Substitutions in a nanobody against a UPF0033 domain-containing protein

The target is a UPF0033 domain-containing protein from Thermoproteaceae: MEIIDVSGQQCPDPLKNVASVLANAPSGARFKIITDDYVCYMMLRRLMALNDVKILEADEGGPYTLVVEK

The starting nanobody, numbered sequentially along its chain, is: EVQLVESGGGLVQPGGSLTLSCAASGFPGVILSMAWYRQAPGKKRELVAGIAILGKTKYMDSVKGRFTISRDNAKNSVYLQMNSLRAEDTAVYYCATELFSGGRELFVWGQGTLVTVSS

Predicted starting complex, target first:
């Protein structure tokens, strides 16, 4: 499972990065995304919902993490 | 500032086809989704079709199989191919975007383009 750590970054660049990775990934690929920015975390969740990407796990205890499946 | 420019509306006979276009400009952000809404006189504005950044599409039931939404990410553009048009499709069609720019989520509307389906 590939890890995408965008800690220290503010959106939109993390959104662009994650969208590009997911666009090029095969169906069923899993990613762990790590961010320390709450706004970017919420936008990443919105990106997944809009595209029906499955969120398998989410941790908001610090840093924010999402495990997703394309 | 973010701008949406719609084109392609017009008068068409029942059974005809039109292609609507919408281009987004004026922002240093990310477009999360683009959509077409329509509003007929005396009715509420309704979602017709939407497409998200990774290509996931949604359609209202009455247009499925007749309308096709697509996007060109390089041009920040969305298109609505409307086939087998009916009088009930007569409405002003609005392009809308959900985007992230300047540290916030924004919903932006175009000016609208009129589609008239009449004999």
């Amino acid at each position: 499972m590939e890890i995408i750590d965008v800690s220290g970054q503010q959106c939109p660049d993390p959104l662009k990065n994650v969208a590009s990775v997911l666009a090029n990934a095969p169906s069923g690929a899993r990613f762990k995304i790590i961010t320390d920015d709450y706004v970017c975390y919420m936008m990443l969740r919105r990106l997944m919902a809009l595209n029906d990407v499955k969120i398998l796990e989410a941790d908001e205890g610090g840093p924010y993490t999402l495990v997703v499946e394309k | 500032e973010v701008q949406l420019v719609e084109s392609g509306g017009g008068l068409v006979q029942p059974g005809g086809s039109l292609t609507l276009s919408c281009a987004a400009s004026g922002f240093p952000g990310v477009i999360l989704s683009m959509a077409w809404y329509r509003q007929a006189p005396g009715k509420k504005r309704e979602l017709v079709a939407g497409i998200a950044i990774l290509g996931k599409t949604k359609y209202m039931d009455s247009v499925k199989g007749r309308f096709t939404i697509s996007r060109d990410n390089a041009k920040n553009s969305v298109y609505l191919q409307m086939n087998s048009l009916r009088a009930e499709d007569t409405a002003v069609y609005y392009c809308a975007t959900e985007l992230f720019s300047g540290g916030r989520e924004l919903f932006v509307w175009g000016q609208g383009t009129l589609v008239t389906v009449s004999s």

All structures and effects on binding described here are computed predictions, not measurements.

Mutant 1. Q: Say we change the binder's Lys56 to Gly, in CDR2. Is the prediction a gain, a loss or no real change in binding? A: A large loss. Lys56 rests against target Asn51 and Asp52 and forms a salt bridge with the latter. Glycine offers neither reach nor charge, which may be why the mutant has no reliable modelled pose. The starting design remains the reference, the best so far.

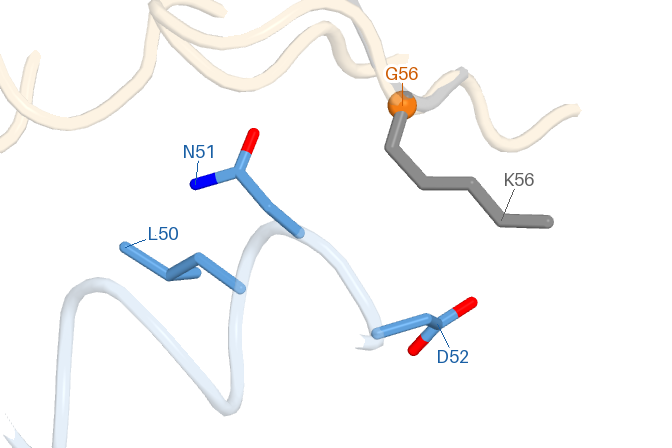
Lys56 to Gly, overlaid on the reference pose, with the old side chain in gray, the new residue in orange and target Leu50, Asn51 and Asp52 in blue. Here and below, any dashes link polar atoms that lie close in one sampled model; the description keeps to bonds found in a majority of the models.

Mutant 2. Q: How does Ala52 to Asp, in CDR2, compare with the reference? A: It probably underperforms by a wide margin. Alanine's methyl group lies against target Leu50, whereas the mutant cannot be placed with confidence. A larger, charged group plausibly fits poorly beside that leucine. Ala52 stays.

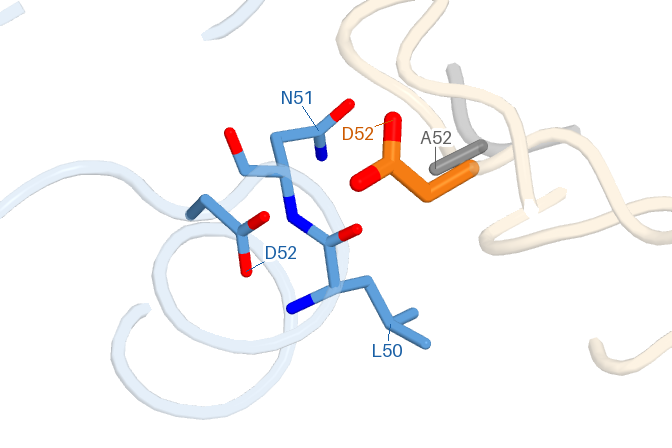
Ala52 to Asp, overlaid on the reference pose, with target Leu50, Asn51 and Asp52.

Mutant 3. Q: What happens to predicted affinity with Val30 to Leu, in CDR1? A: It holds about steady. Valine touches Pro12 and Lys16 on a target helix, and leucine also reaches Leu15. The added hydrophobic contact brings no evident benefit, so the reference keeps valine.

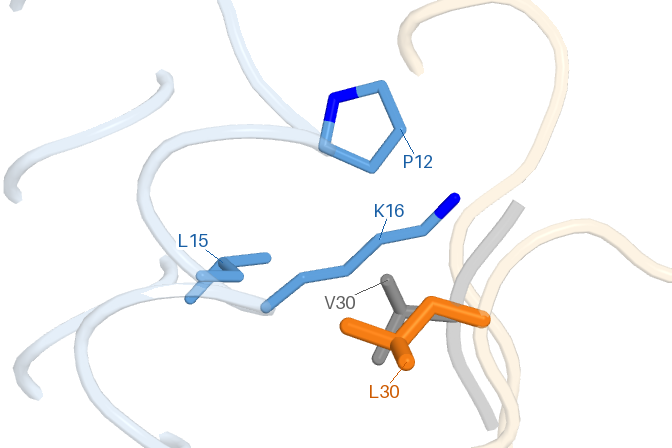
Val30 to Leu, with target Pro12, Leu15 and Lys16.

Mutant 4. Q: Suppose we introduce Ser33 to Lys, in CDR1. Should we expect a gain, a loss or no real change? A: No real change is predicted. Serine has no consistent target contact, while lysine's longer chain reaches target Leu50. Touching that leucine is apparently not enough, and the substitution is set aside.

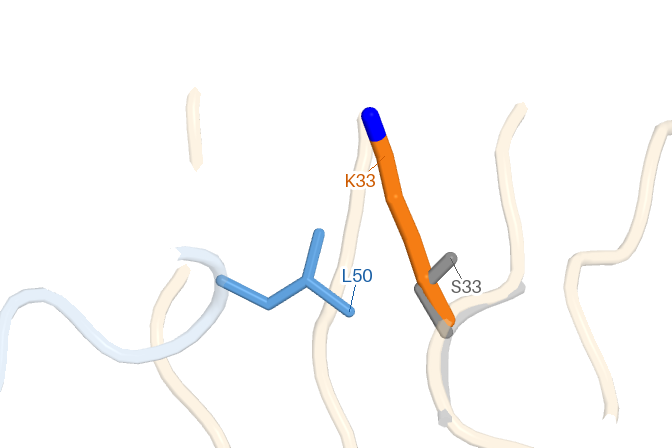
Ser33 to Lys, with target Leu50.

Mutant 5. Q: How does Ala52 to Met, in CDR2, measure up to the reference? A: It probably does far worse. Alanine's contact with target Leu50 gives way to an uncertain pose. Methionine is hydrophobic and would ordinarily suit a leucine neighbour, so size looks like the problem it shares with aspartate. Alanine is retained.

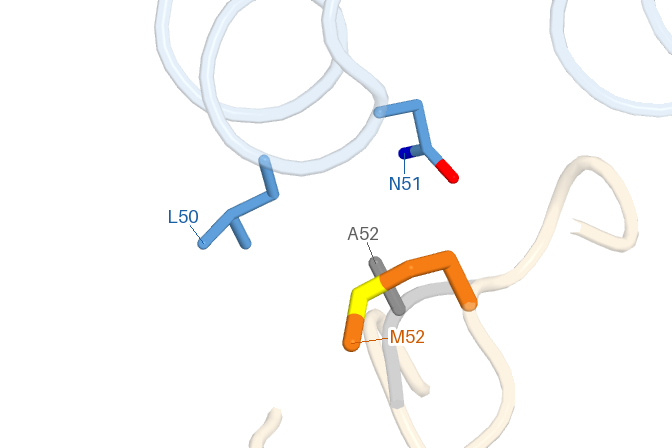
Ala52 to Met, with target Leu50 and Asn51.

Mutant 6. Q: How does predicted affinity respond to Ser33 to Ile, in CDR1? A: It falls sharply. Serine has no lasting target contact to lose, yet the mutant finds no convincing pose. The contacts do not explain this, though isoleucine's branching next to the backbone might disturb the loop. The reference is unchanged.

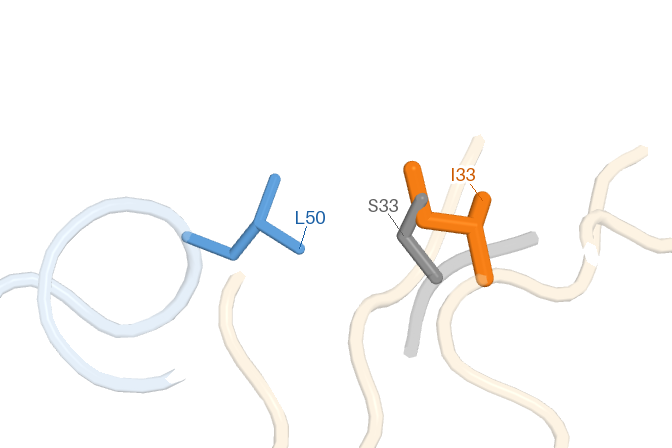
Ser33 to Ile, with target Leu50.

Mutant 7. Q: Say we build in Ser33 to Glu, in CDR1. Gain, loss or no real change in predicted binding? A: A gain. Unlike serine, glutamate lies against target Leu50, but so does lysine, so that contact alone cannot explain the result. Negative charge on a flexible chain may help, although no salt bridge appears. Glu33 joins the reference.

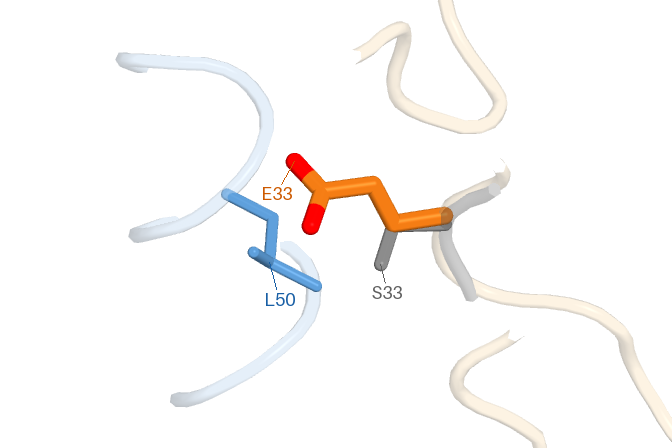
Ser33 to Glu, with target Leu50.

Mutant 8. Q: How does Leu54 to Gly, in CDR2, fare against the reference? A: It probably falls far short. Leu54 nestles against the target's helical Ala19, Leu22, Ala23 and Asn51, and makes a backbone hydrogen bond to Asn51. With glycine there is no dependable pose, likely because the hydrophobic packing is gone and the loop is looser. Leu54 stays.

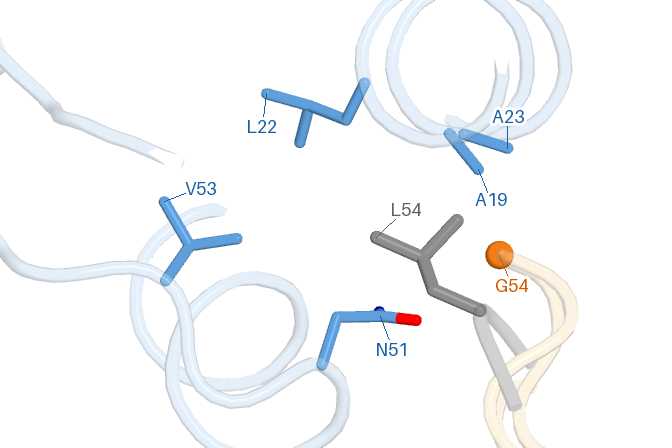
Leu54 to Gly, with target Ala19, Leu22, Ala23 and Asn51.

Mutant 9. Q: What does Val30 to Ile, in CDR1, do to predicted affinity? A: It rises. Isoleucine keeps valine's contacts with target Pro12 and Lys16 and adds Leu15. Leucine reaches the same residues without benefit, so shape may be the difference: isoleucine adds a carbon while preserving valine's branch near the backbone. Ile30 is carried forward with Glu33.

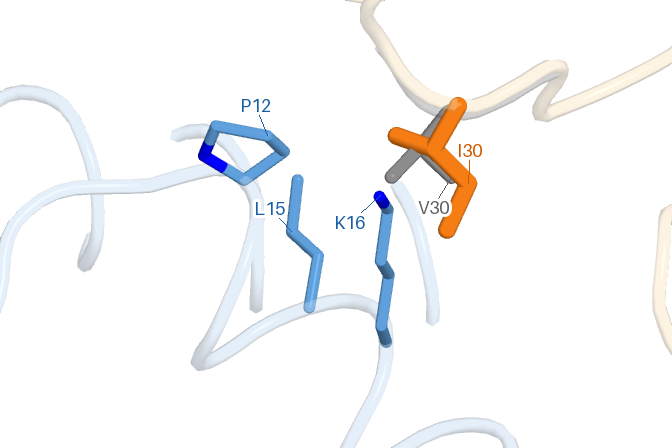
Val30 to Ile, with target Pro12, Leu15 and Lys16.

Mutant 10. Q: Suppose we change Phe100 to Ala, in CDR3. Is a gain, a loss or no real change predicted? A: A large loss. The ring covers target Cys11, Pro12, Leu15, Val39 and Met43, whereas alanine reaches only Met43. The salt bridge that binder Glu105 makes with target Arg46 in the reference also disappears. A methyl group seems too small for this hydrophobic patch, and Phe100 is kept.

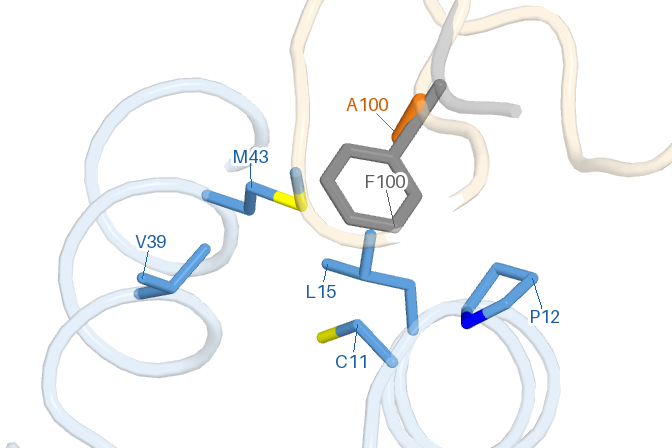
Phe100 to Ala, with target Cys11, Pro12, Leu15, Val39 and Met43.

Mutant 11. Q: How does Glu105 to Pro, in CDR3, compare with the reference? A: It probably outperforms it. Proline keeps the contact with target Met43 but gives up the salt bridge to Arg46, so the contacts alone do not account for the gain. Its nonpolar ring may suit methionine, or it may stiffen the loop in a useful shape. Pro105 enters the reference.

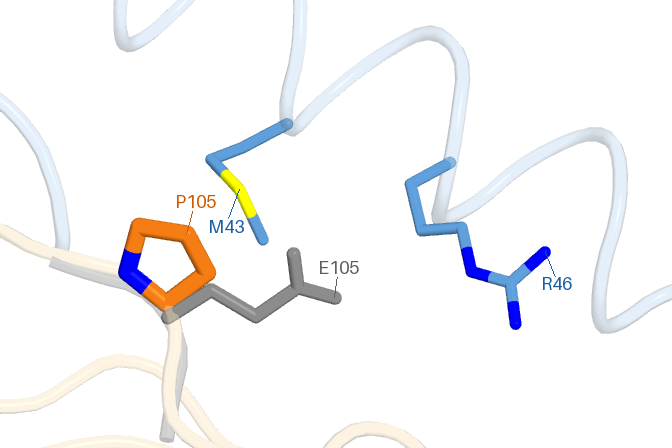
Glu105 to Pro, with target Met43 and Arg46.

Mutant 12. Q: What happens to predicted affinity with Leu32 to Phe, in CDR1? A: It drops steeply. Leucine only grazes target Met43, Arg46, Leu47 and Leu50, and with phenylalanine the binder's placement becomes uncertain. Light contact need not mean spare room, and a rigid ring may crowd this helix face. Leu32 remains.

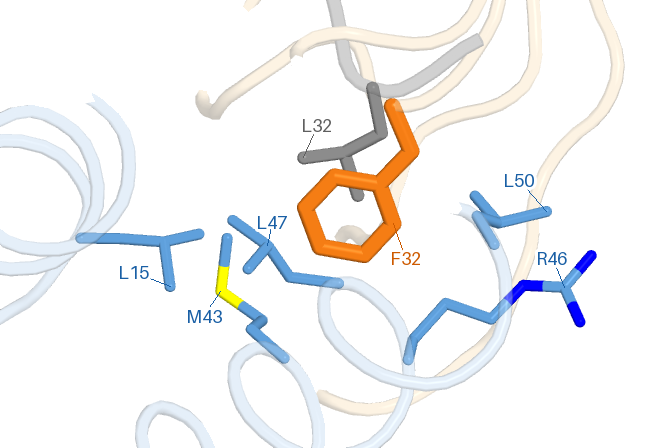
Leu32 to Phe, with target Leu15, Met43, Arg46, Leu47 and Leu50.

Mutant 13. Q: Say we introduce Ala52 to Leu, in CDR2. Gain, loss or no real change in predicted binding? A: A large loss. Where alanine fits against target Leu50, leucine yields no trustworthy pose. Together with aspartate and methionine, this suggests a space too tight for larger side chains of either polarity. Ala52 is kept.

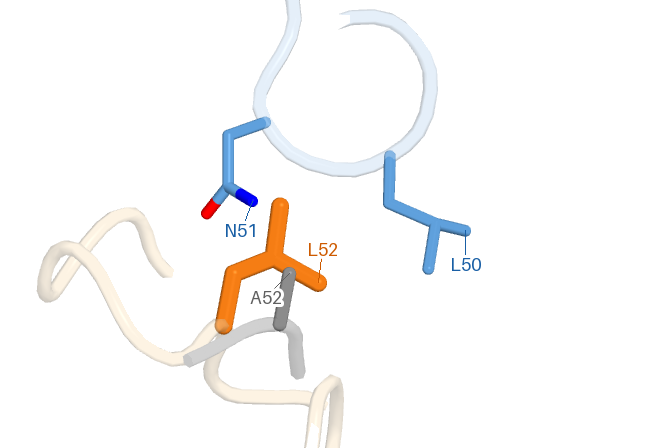
Ala52 to Leu, with target Leu50 and Asn51.

Mutant 14. Q: How does Gly103 to Leu, in CDR3, stand against the reference? A: It probably performs much worse. Glycine just brushes target Val39, and the mutant has no well-defined position on the target. Leucine may lack room, or the loop may need backbone angles that favor glycine. Gly103 stays.

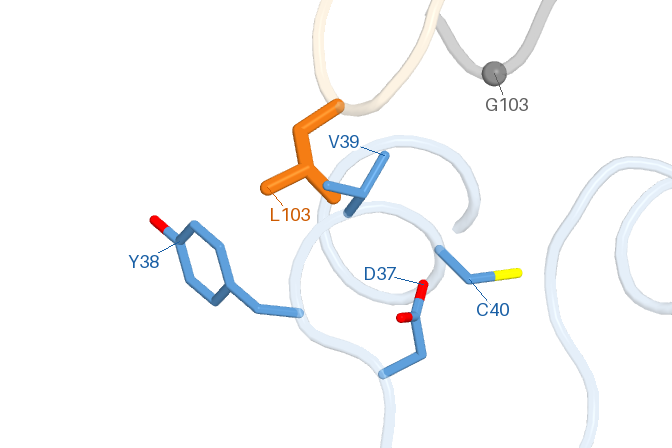
Gly103 to Leu, overlaid on the reference pose, with target Asp37, Tyr38, Val39 and Cys40.

Mutant 15. Q: How does predicted affinity respond to Phe100 to Tyr, in CDR3? A: It falls a long way. Both rings touch target Cys11, Pro12, Leu15, Val39 and Met43, so no lost contact explains it. Tyrosine's hydroxyl may be costly to bury in such a nonpolar patch. The reference keeps phenylalanine.

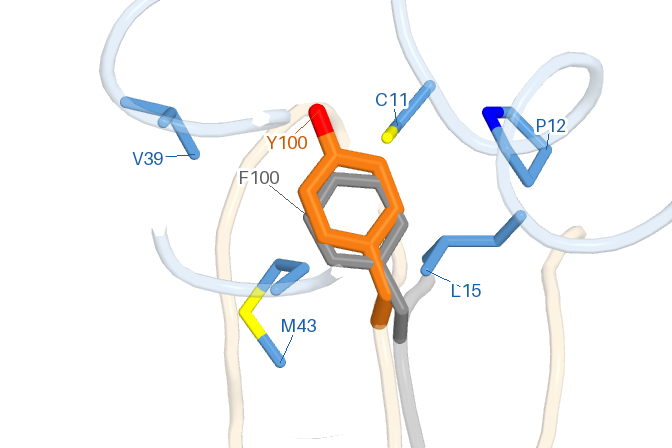
Phe100 to Tyr, with target Cys11, Pro12, Leu15, Val39 and Met43.

Mutant 16. Q: Suppose we change Glu98 to Met, in CDR3. Is the prediction a gain, a loss or no real change? A: A large loss. Glu98 lies against target Arg46 and forms a salt bridge with it. Methionine has similar reach but no charge, which likely explains why no reliable pose emerges. Glu98 is retained.

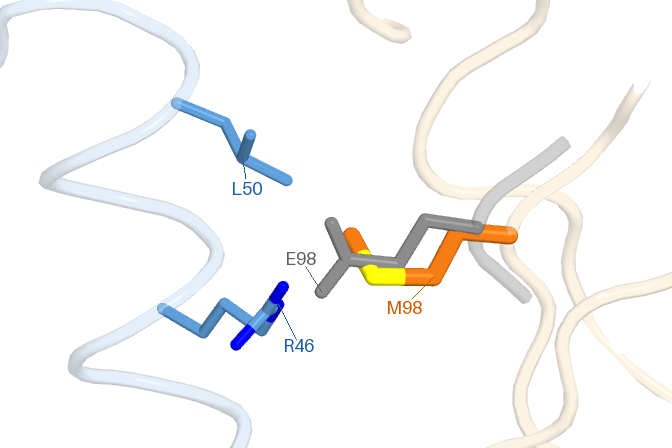
Glu98 to Met, with target Arg46 and Leu50.

The best design overall combines Val30 to Ile, Ser33 to Glu and Glu105 to Pro: EVQLVESGGGLVQPGGSLTLSCAASGFPGIILEMAWYRQAPGKKRELVAGIAILGKTKYMDSVKGRFTISRDNAKNSVYLQMNSLRAEDTAVYYCATELFSGGRPLFVWGQGTLVTVSS

It is predicted to bind far better than the starting design, with moderate confidence in its modelled interface.

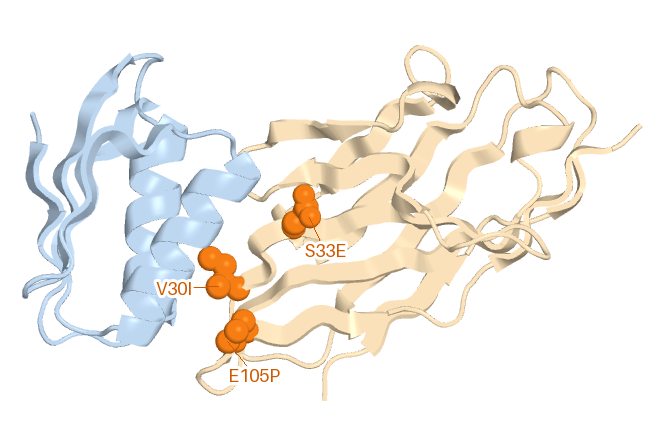
The whole final complex, with the target in pale blue, the binder in pale orange and the substituted Ile30, Glu33 and Pro105 side chains as orange spheres.

Against this target, the predictions favor closely fitted hydrophobic side chains on the helices, supported by specific charge pairs. Binder position 100 does best with a nonpolar aromatic ring over the patch around target Leu15 and Met43, and position 54 with a hydrophobic side chain such as leucine beside target Ala19, Leu22 and Ala23. The favored salt bridges join binder Lys56 to target Asp52 and binder Glu98 to target Arg46. Around these, the preferred binder residues are Ile30 beside target Leu15 and Lys16, Glu33 beside target Leu50, and Pro105 beside target Met43, even at the cost of a salt bridge.

The predictions disfavor added bulk at binder Ala52, Leu32 and Gly103, isoleucine at 33, and a hydroxyl on the ring at 100. They also argue against trimming Leu54 or Phe100, or removing the charge from Lys56 or Glu98.